The target was a bacterial DUF1579 domain-containing protein.

Target sequence: MTVGMNPALATLDRAVGIWTVTGSHPYLPGRTLRGRVAFDRIEGGAFVRMHSTMDDPEIPEGVAIFGTDDADNACTMLYFDVRGVARKYDVVLHADGFTWSRDAPQFAQRFRVTISKDGHTMEGEGTMKKDGPTWEPDLRLSYVRASK

Starting nanobody (VHH) sequence: QVQLVESGGGSVQAGGSLRLSCAASGNIKSLLAVGWFRQAPGKEREGVAALNRIDNFRYYADSVKGRFTVSLDNAKNTVYLQMNSLKPEDTALYYCAASEKVKVRLFLDTSFYDYWGQGTQVTVSA

The two are predicted to dock like this:
Amino acid sequence: MTVGMNPALATLDRAVGIWTVTGSHPYLPGRTLRGRVAFDRIEGGAFVRMHSTMDDPEIPEGVAIFGTDDADNACTMLYFDVRGVARKYDVVLHADGFTWSRDAPQFAQRFRVTISKDGHTMEGEGTMKKDGPTWEPDLRLSYVRASK
Amino acid sequence: QVQLVESGGGSVQAGGSLRLSCAASGNIKSLLAVGWFRQAPGKEREGVAALNRIDNFRYYADSVKGRFTVSLDNAKNTVYLQMNSLKPEDTALYYCAASEKVKVRLFLDTSFYDYWGQGTQVTVSA
């Protein structure tokens, strides 16, 4: 363990790097979404940053910061995008990946990322709840680790 | 094709409230953005509020923030504009609009919208 690293975020180290992503969304049928996502440790390892760049204009580009609440060591993700949106998600770290979620009026989300055993691919699967009580499919992403 | 029909316009005194409705029909599942625009006499049409159907993100013109709320009732295929604290400057013909496209930064740009309603008049007296 290096000085300055936040060990509560250690599972995310398997996601660190640059990923080429492809994906789909139920509201964009027949379209393959494309982009890049980068995860890196910042501020001496205190946080993990996720930077998303999507080729498709329907999907906002943004940055998110994973950290912990010092009162209970709970993992959180603070999300920001080019629209000026700021959102707080609860994060659960798993042996094979991580999940972020938030319950909010008019748009609740859950996104599960599963990291392959060899660390070269990840799969992301989202659900959302909008103005009704029903959860429905949201964004789905496949990540392939980029060579550079 | 998509058809949009506005209703709920009328006359109110300053400080009052109105709720505009926009009924959508036709192939509405392809729509990604819905919004409200207005045109006052002698002015260009301007965006008022818009909603991204993918994530319910809502955009508002600075002049109406905190006073107007856009919403969508998926069960009724109806877009609403709740207008509170109305001012004489809000007097205009209000149009409902929809698009099969969405871009993160262009929701209040008229050129982005494919379908338009006929408009409903809102008049706010001092």

The site consisted mostly of target loops, which presented His25, Tyr27 and Leu28; Pro57, Glu58, Pro60 and Glu61; Val82 and Arg83; Gln106 and Phe107; and Lys130 and Asp131. Strands supplied Val85, Arg87 and Met128. The nanobody met this mixed nonpolar and charged surface with CDR2 and CDR3, along with Leu32 of CDR1. Residues are numbered sequentially along each chain, not by an antibody scheme.

All structures and binding outcomes described here were computed rather than measured. Each mutant was compared with the baseline, the best design up to that point.

## Mutant 1: positions 54 and 59

With leucine in place of Ile54 and glutamate in place of Tyr59, both in CDR2, predicted binding was essentially unchanged. Leucine kept the isoleucine's packing against target His25 and Tyr27 and also reached Glu58. Tyr59 had only grazed target Arg83, and glutamate made no lasting contact despite its complementary charge. The site apparently accepted an aliphatic side chain of equal size at 54. The starting design remained the baseline.

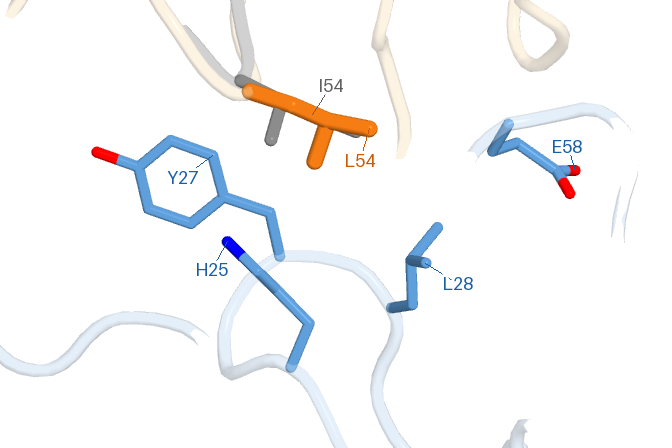
Leucine in place of Ile54 is shown with target His25, Tyr27, Leu28 and Glu58, with the old side chain gray, the new one orange and target residues blue, as in all close-ups. Dashes in these pictures mark polar contacts in a single prediction; a bond that most other predictions lack is treated as absent in the text.

## Mutant 2: position 102

Leucine in place of Val102, in CDR3, was predicted to be harmless. Both side chains rested against target Glu58, so the extra carbon found no new partner. The change was not kept.

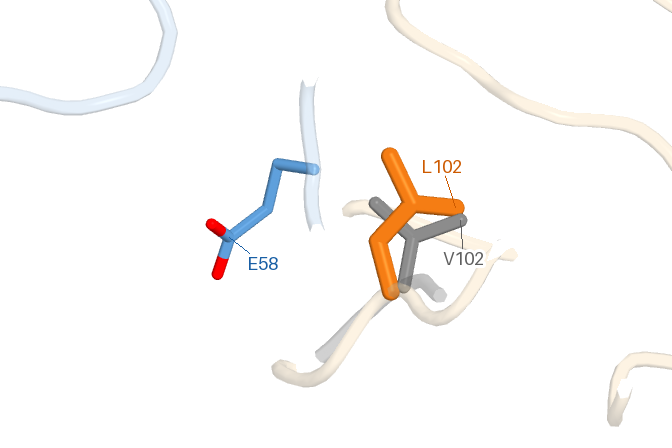
Leucine in place of Val102 is shown beside target Glu58.

## Mutant 3: position 54

Histidine in place of Ile54 sent computed binding sharply down. Isoleucine had lain against the rings of target His25 and Tyr27, whereas this mutant could not be placed reliably on the target. A flat, polar imidazole was probably a poor substitute for a branched hydrocarbon there.

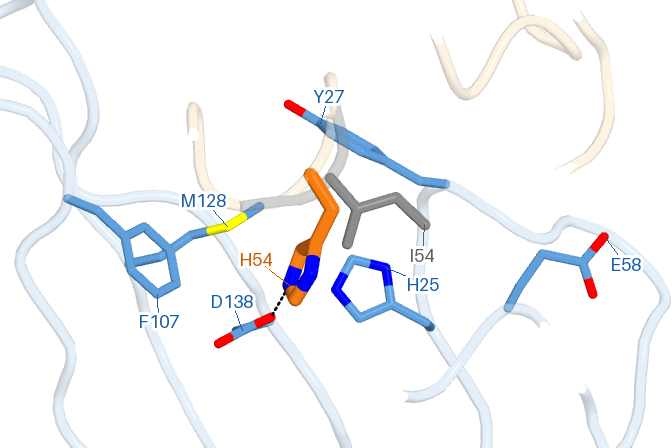
Histidine in place of Ile54 is shown with target residues including His25, Tyr27 and Glu58.

## Mutant 4: positions 54 and 59

The mutant with valine in place of Ile54 and asparagine in place of Tyr59 was predicted to bind far more weakly. No dependable complex emerged. Valine, one carbon shorter, may have underfilled the space by target His25 and Tyr27. Tyr59's slight touch on target Arg83 seemed less to lose, but the two effects could not be separated.

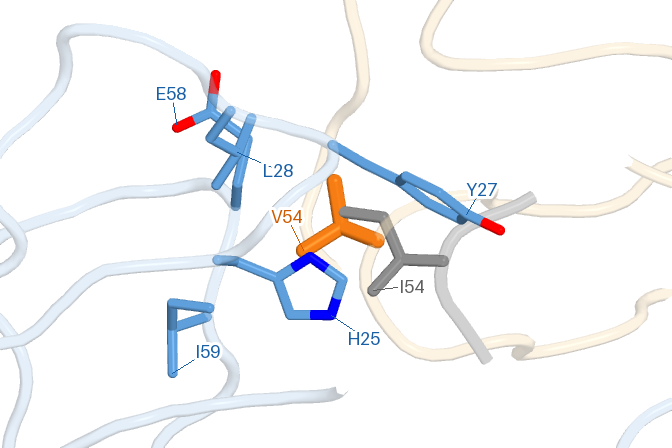
Valine in place of Ile54 is shown with target His25, Tyr27, Leu28, Glu58 and Ile59.

## Mutant 5: positions 53 and 54

Histidine in place of Arg53 and phenylalanine in place of Ile54 reduced predicted binding. In CDR2, His53 preserved the arginine's packing on target Tyr27 and its backbone hydrogen bond to Lys130, and added a further hydrogen bond to that lysine. Phe54 still touched target His25 but traded Tyr27 for Leu28, while binder Phe57 lost contact with target Arg83. The larger ring may have shifted the loop, although either change could have been responsible.

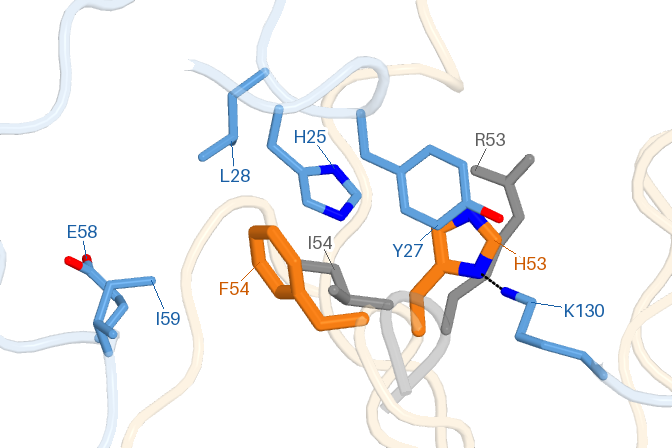
Histidine in place of Arg53 and phenylalanine in place of Ile54 are shown with target residues including His25, Tyr27, Leu28 and Lys130.

## Mutant 6: positions 55 and 57

With tyrosine in place of both Asp55 and Phe57 in CDR2, computed binding fell steeply. Asp55 had formed a salt bridge with target Arg83 and packed against target Phe107, while Phe57 had covered target Arg83 and Val85. The mutant's position was uncertain. Removing the arginine's charged partner was a plausible cause, though a new hydroxyl near Val85 may also have been costly.

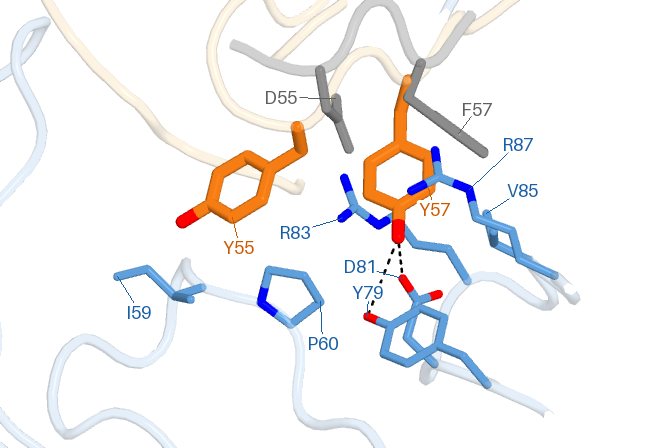
Tyrosines in place of Asp55 and Phe57 are shown with target residues including Arg83, Val85 and Arg87.

## Mutant 7: position 103

Asparagine in place of Lys103, in CDR3, improved predicted binding. The lysine had scarcely reached target Pro57, whereas asparagine packed against it. Nearby, binder Val104 gained contact with target Glu58 and binder Arg105 formed a salt bridge with target Glu61, although binder Leu32 left target Leu28. Asparagine is compact and tolerates unusual backbone angles, which may have let CDR3 settle closer to this acidic loop. This mutant became the baseline.

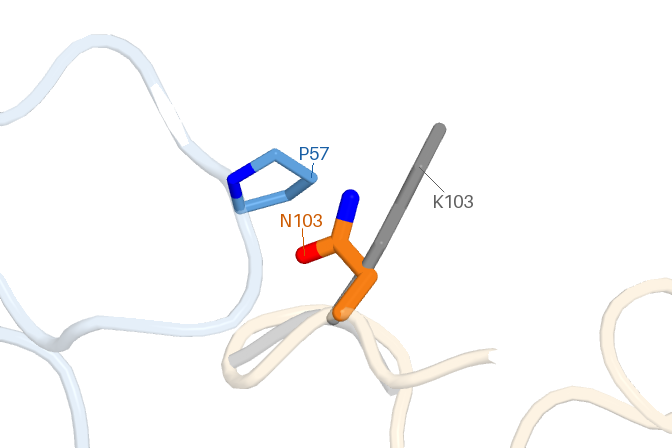
Asparagine in place of Lys103 is shown beside target Pro57.

## Mutant 8: positions 103 and 104

Valine in place of Asn103, together with glutamine in place of Val104, lowered computed binding greatly. Val103 did not hold the contact with target Pro57. In the baseline, Val104 had made a backbone-to-backbone hydrogen bond with Pro57 and packed against target Glu58, Pro60 and Arg83. Glutamine still hydrogen-bonded to the Pro57 backbone but packed only on Arg83.

Binder Arg105 also lost its salt bridge to target Glu61 and its packing on Val82. Its hydrogen bond to the Val82 backbone, and a new salt bridge from binder Asp55 to target Arg87, evidently did not compensate. The pair of changes seemed to loosen CDR3.

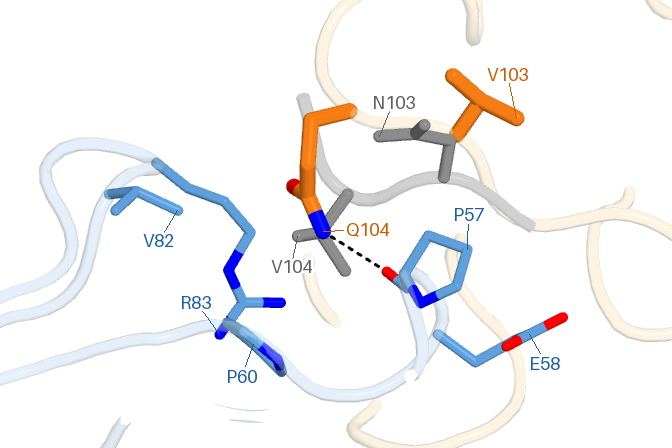
Valine in place of Asn103 and glutamine in place of Val104 are shown with target Pro57, Glu58, Pro60, Val82 and Arg83.

## Mutant 9: position 55

Phenylalanine in place of Asp55 was predicted to be very harmful. The mutant had no well-defined placement on the target. A phenyl ring could in principle pack against target Phe107, but it could not replace the salt bridge to Arg83. Made alone, this change suggested that the position needed aspartate's charge, its small size, or both.

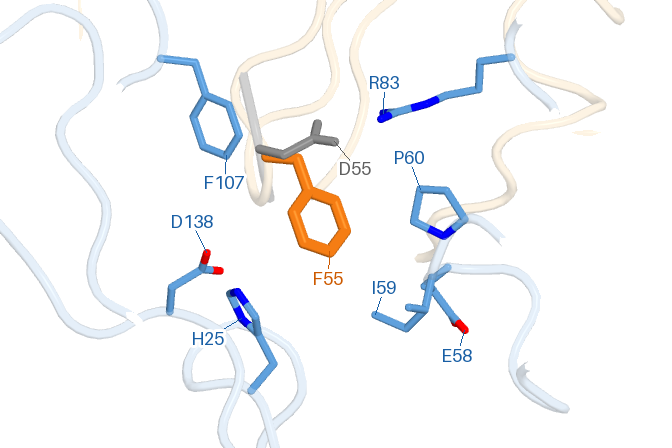
Phenylalanine in place of Asp55, laid onto the earlier design's pose, is shown with target residues including Arg83 and Phe107.

## Mutant 10: positions 107 and 110

With methionine in place of the binder's Phe107 and valine in place of its Thr110, the nanobody was predicted to bind more tightly. Neither CDR3 position made a persistent target contact before or after, so contacts did not explain the gain. An effect on the loop's own shape was possible, and neither change could be credited alone. Both joined Asn103 in the new baseline.

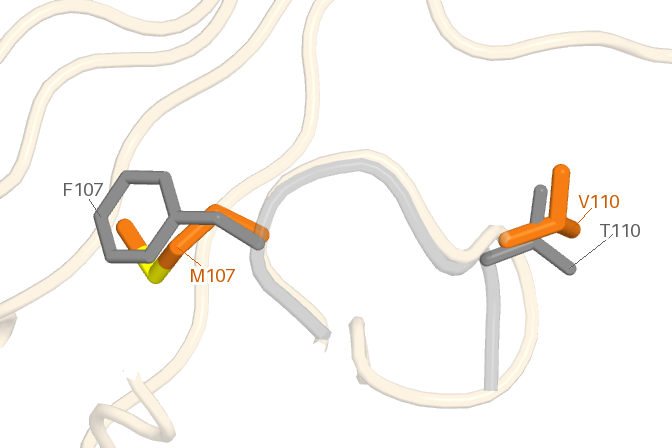
Methionine in place of binder Phe107 and valine in place of Thr110 are shown, with no target residue close enough to be drawn.

## Mutant 11: position 103

Computed binding went down with threonine in place of Asn103. Threonine only brushed target Pro57, and packing was lost elsewhere: binder Ile54 from target Glu58, Tyr59 from Arg83, and Arg105 from Val82. Being small and polar was thus not enough. Threonine, like the valine of mutant 8, branches next to the backbone, which may have disfavored the loop shape that asparagine allowed.

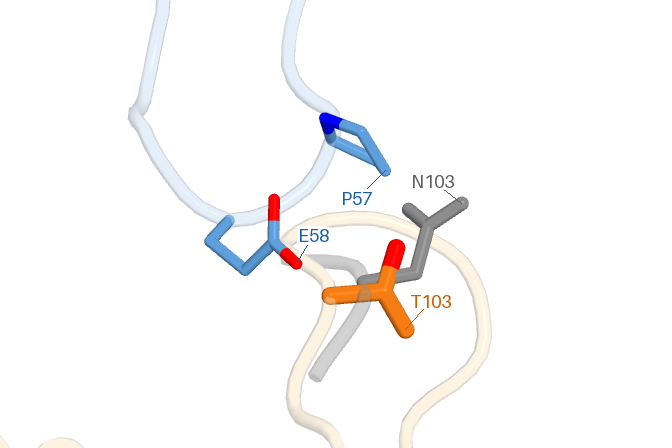
Threonine in place of Asn103 is shown with target Pro57 and Glu58.

## Mutant 12: positions 55 and 56

Predicted binding was greatly reduced by tyrosine in place of Asp55 combined with glycine in place of Asn56. The resulting complex was too uncertain to interpret. In the baseline, Asp55 had paired with target Arg83, and Asn56 had packed on target Lys130 and hydrogen-bonded to Asp131 and the Gln106 backbone. Glycine has no side chain for such work, but losing Asp55 might alone have sufficed.

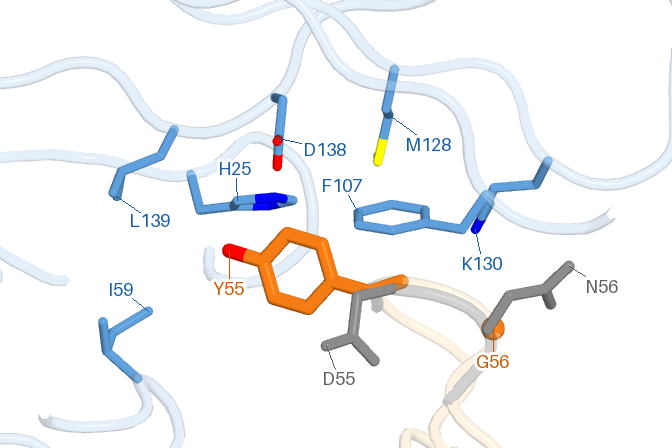
Tyrosine in place of Asp55 and glycine in place of Asn56, laid onto the earlier design's pose, are shown with target residues including Phe107, Met128 and Lys130.

## Mutant 13: positions 32 and 55

The mutant carrying phenylalanine in place of Leu32 and lysine in place of Asp55 was predicted to bind much more weakly. It found no reliable binding position. Lysine put a positive charge where aspartate had paired with target Arg83, probably turning attraction into repulsion. Leu32 of CDR1 had packed on target Tyr27 in this baseline, and the effect of enlarging it remained unknown.

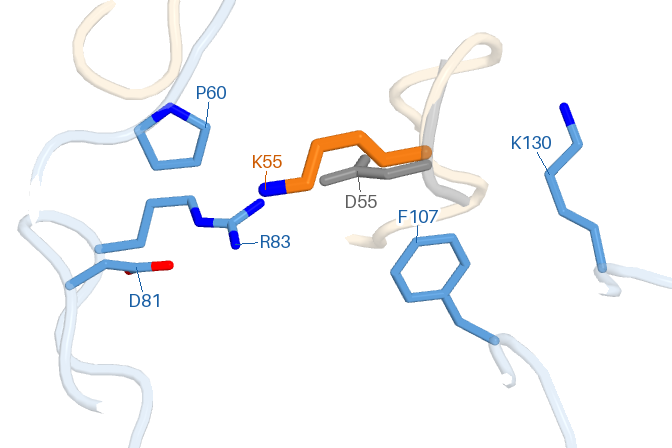
Lysine in place of Asp55, laid onto the earlier design's pose, is shown with target residues including Asp81, Arg83 and Phe107.

## Mutant 14: positions 54 and 57

Tyrosine in place of Ile54 and aspartate in place of Phe57 caused a large drop in computed binding. No trustworthy arrangement was obtained. Ile54 had nestled among target His25, Tyr27, Leu28 and Glu58, where tyrosine may have been too bulky. Aspartate offered a charge to target Arg83 but removed the ring that had covered Arg83 and Val85. Either change could have accounted for the result.

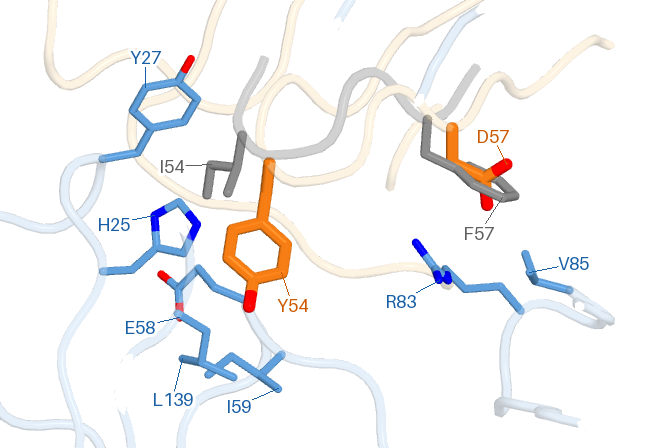
Tyrosine in place of Ile54 and aspartate in place of Phe57 are shown with target residues including His25, Tyr27, Arg83 and Val85.

## Mutant 15: positions 55 and 57

Tyrosine in place of both Asp55 and Phe57, now on the baseline with the altered CDR3, was predicted to be strongly harmful. As with mutant 6, the nanobody could not be placed with confidence. The CDR3 changes apparently could not make up for disturbing the residues that engaged target Arg83, Val85 and Phe107.

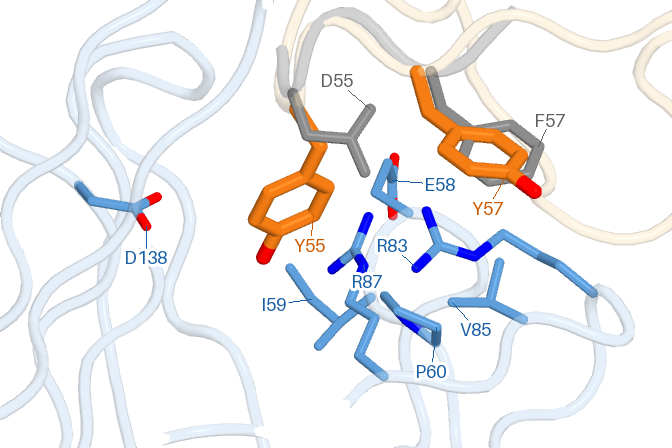
Tyrosines in place of Asp55 and Phe57 are shown with target residues including Pro60, Arg83, Val85 and Arg87.

## Mutant 16: position 58

Threonine in place of Arg58, in CDR2, left predicted binding about the same. Arginine had packed on and hydrogen-bonded to target Gln106 and formed a salt bridge with Asp131, whereas threonine had no stable contact. Binder Asn56 moved a hydrogen bond from the backbone of target Gln106 to that of Lys130, and framework Asn74 gained one to target Asp131. These alternatives may have offset the loss. The baseline kept Arg58.

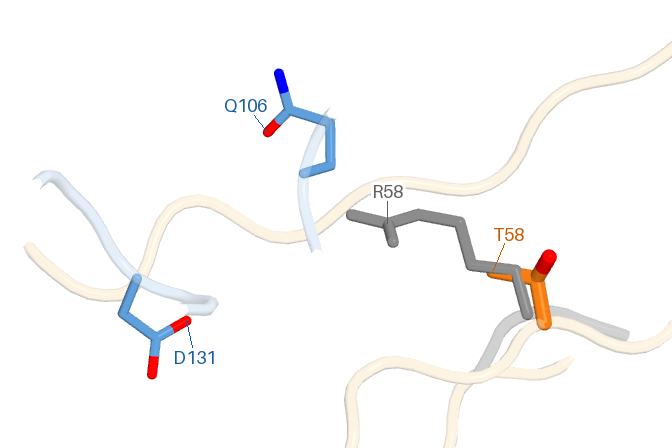
Threonine in place of Arg58 is shown with target Gln106 and Asp131.

## Mutant 17: position 55

When phenylalanine in place of Asp55 was tried on the current baseline, computed binding again went far down. This time contacts could be read: the ring packed against target His25, Ile59, Pro60 and Phe107, and binder Asn56 also reached target Phe107. The salt bridge to Arg83 was gone, however, and broader nonpolar contact was apparently no substitute for it.

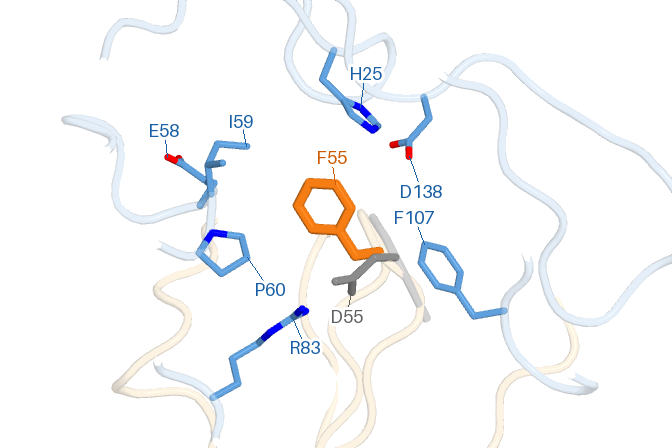
Phenylalanine in place of Asp55 is shown with target residues including His25, Ile59, Pro60, Arg83 and Phe107.

## The resulting design

The best design overall was mutant 10, with asparagine in place of Lys103, methionine in place of Phe107 and valine in place of Thr110. It was predicted to bind far more tightly than the starting nanobody, with a confidently modelled interface.

Final sequence: QVQLVESGGGSVQAGGSLRLSCAASGNIKSLLAVGWFRQAPGKEREGVAALNRIDNFRYYADSVKGRFTVSLDNAKNTVYLQMNSLKPEDTALYYCAASEKVNVRLMLDVSFYDYWGQGTQVTVSA

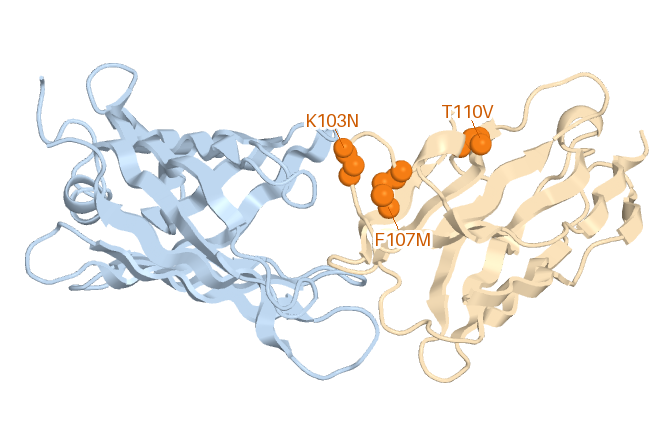
The whole final complex is shown with the target pale blue, the binder pale orange and the side chains that differ from the start as orange spheres.

In CDR2, the predictions favored aspartate at 55, paired with target Arg83, and a medium-sized aliphatic residue at 54, isoleucine or perhaps leucine, against target His25 and Tyr27. Every mutant with a ring or lysine at 55, or a ring or valine at 54, fared worse, though many carried a second change. Phe57 over target Arg83 and Val85, and Asn56 by target Gln106, Lys130 and Asp131, appeared worth keeping, but neither was changed alone. Binder positions 58, 59 and 102 each tolerated a substitution without gain.

In CDR3, the predictions favored asparagine at 103 against target Pro57, followed by a compact, nonpolar Val104 on target Glu58, Pro60 and Arg83, and a positively charged Arg105 reaching target Glu61. The evidence was direct for 103 and rested mainly on contacts for its neighbors. Met107 and Val110 were favored as a pair, without steady target contact. The main things to avoid were branching next to the backbone at 103, altering the size of the side chain at 54, and trading the Asp55 salt bridge for hydrophobic bulk.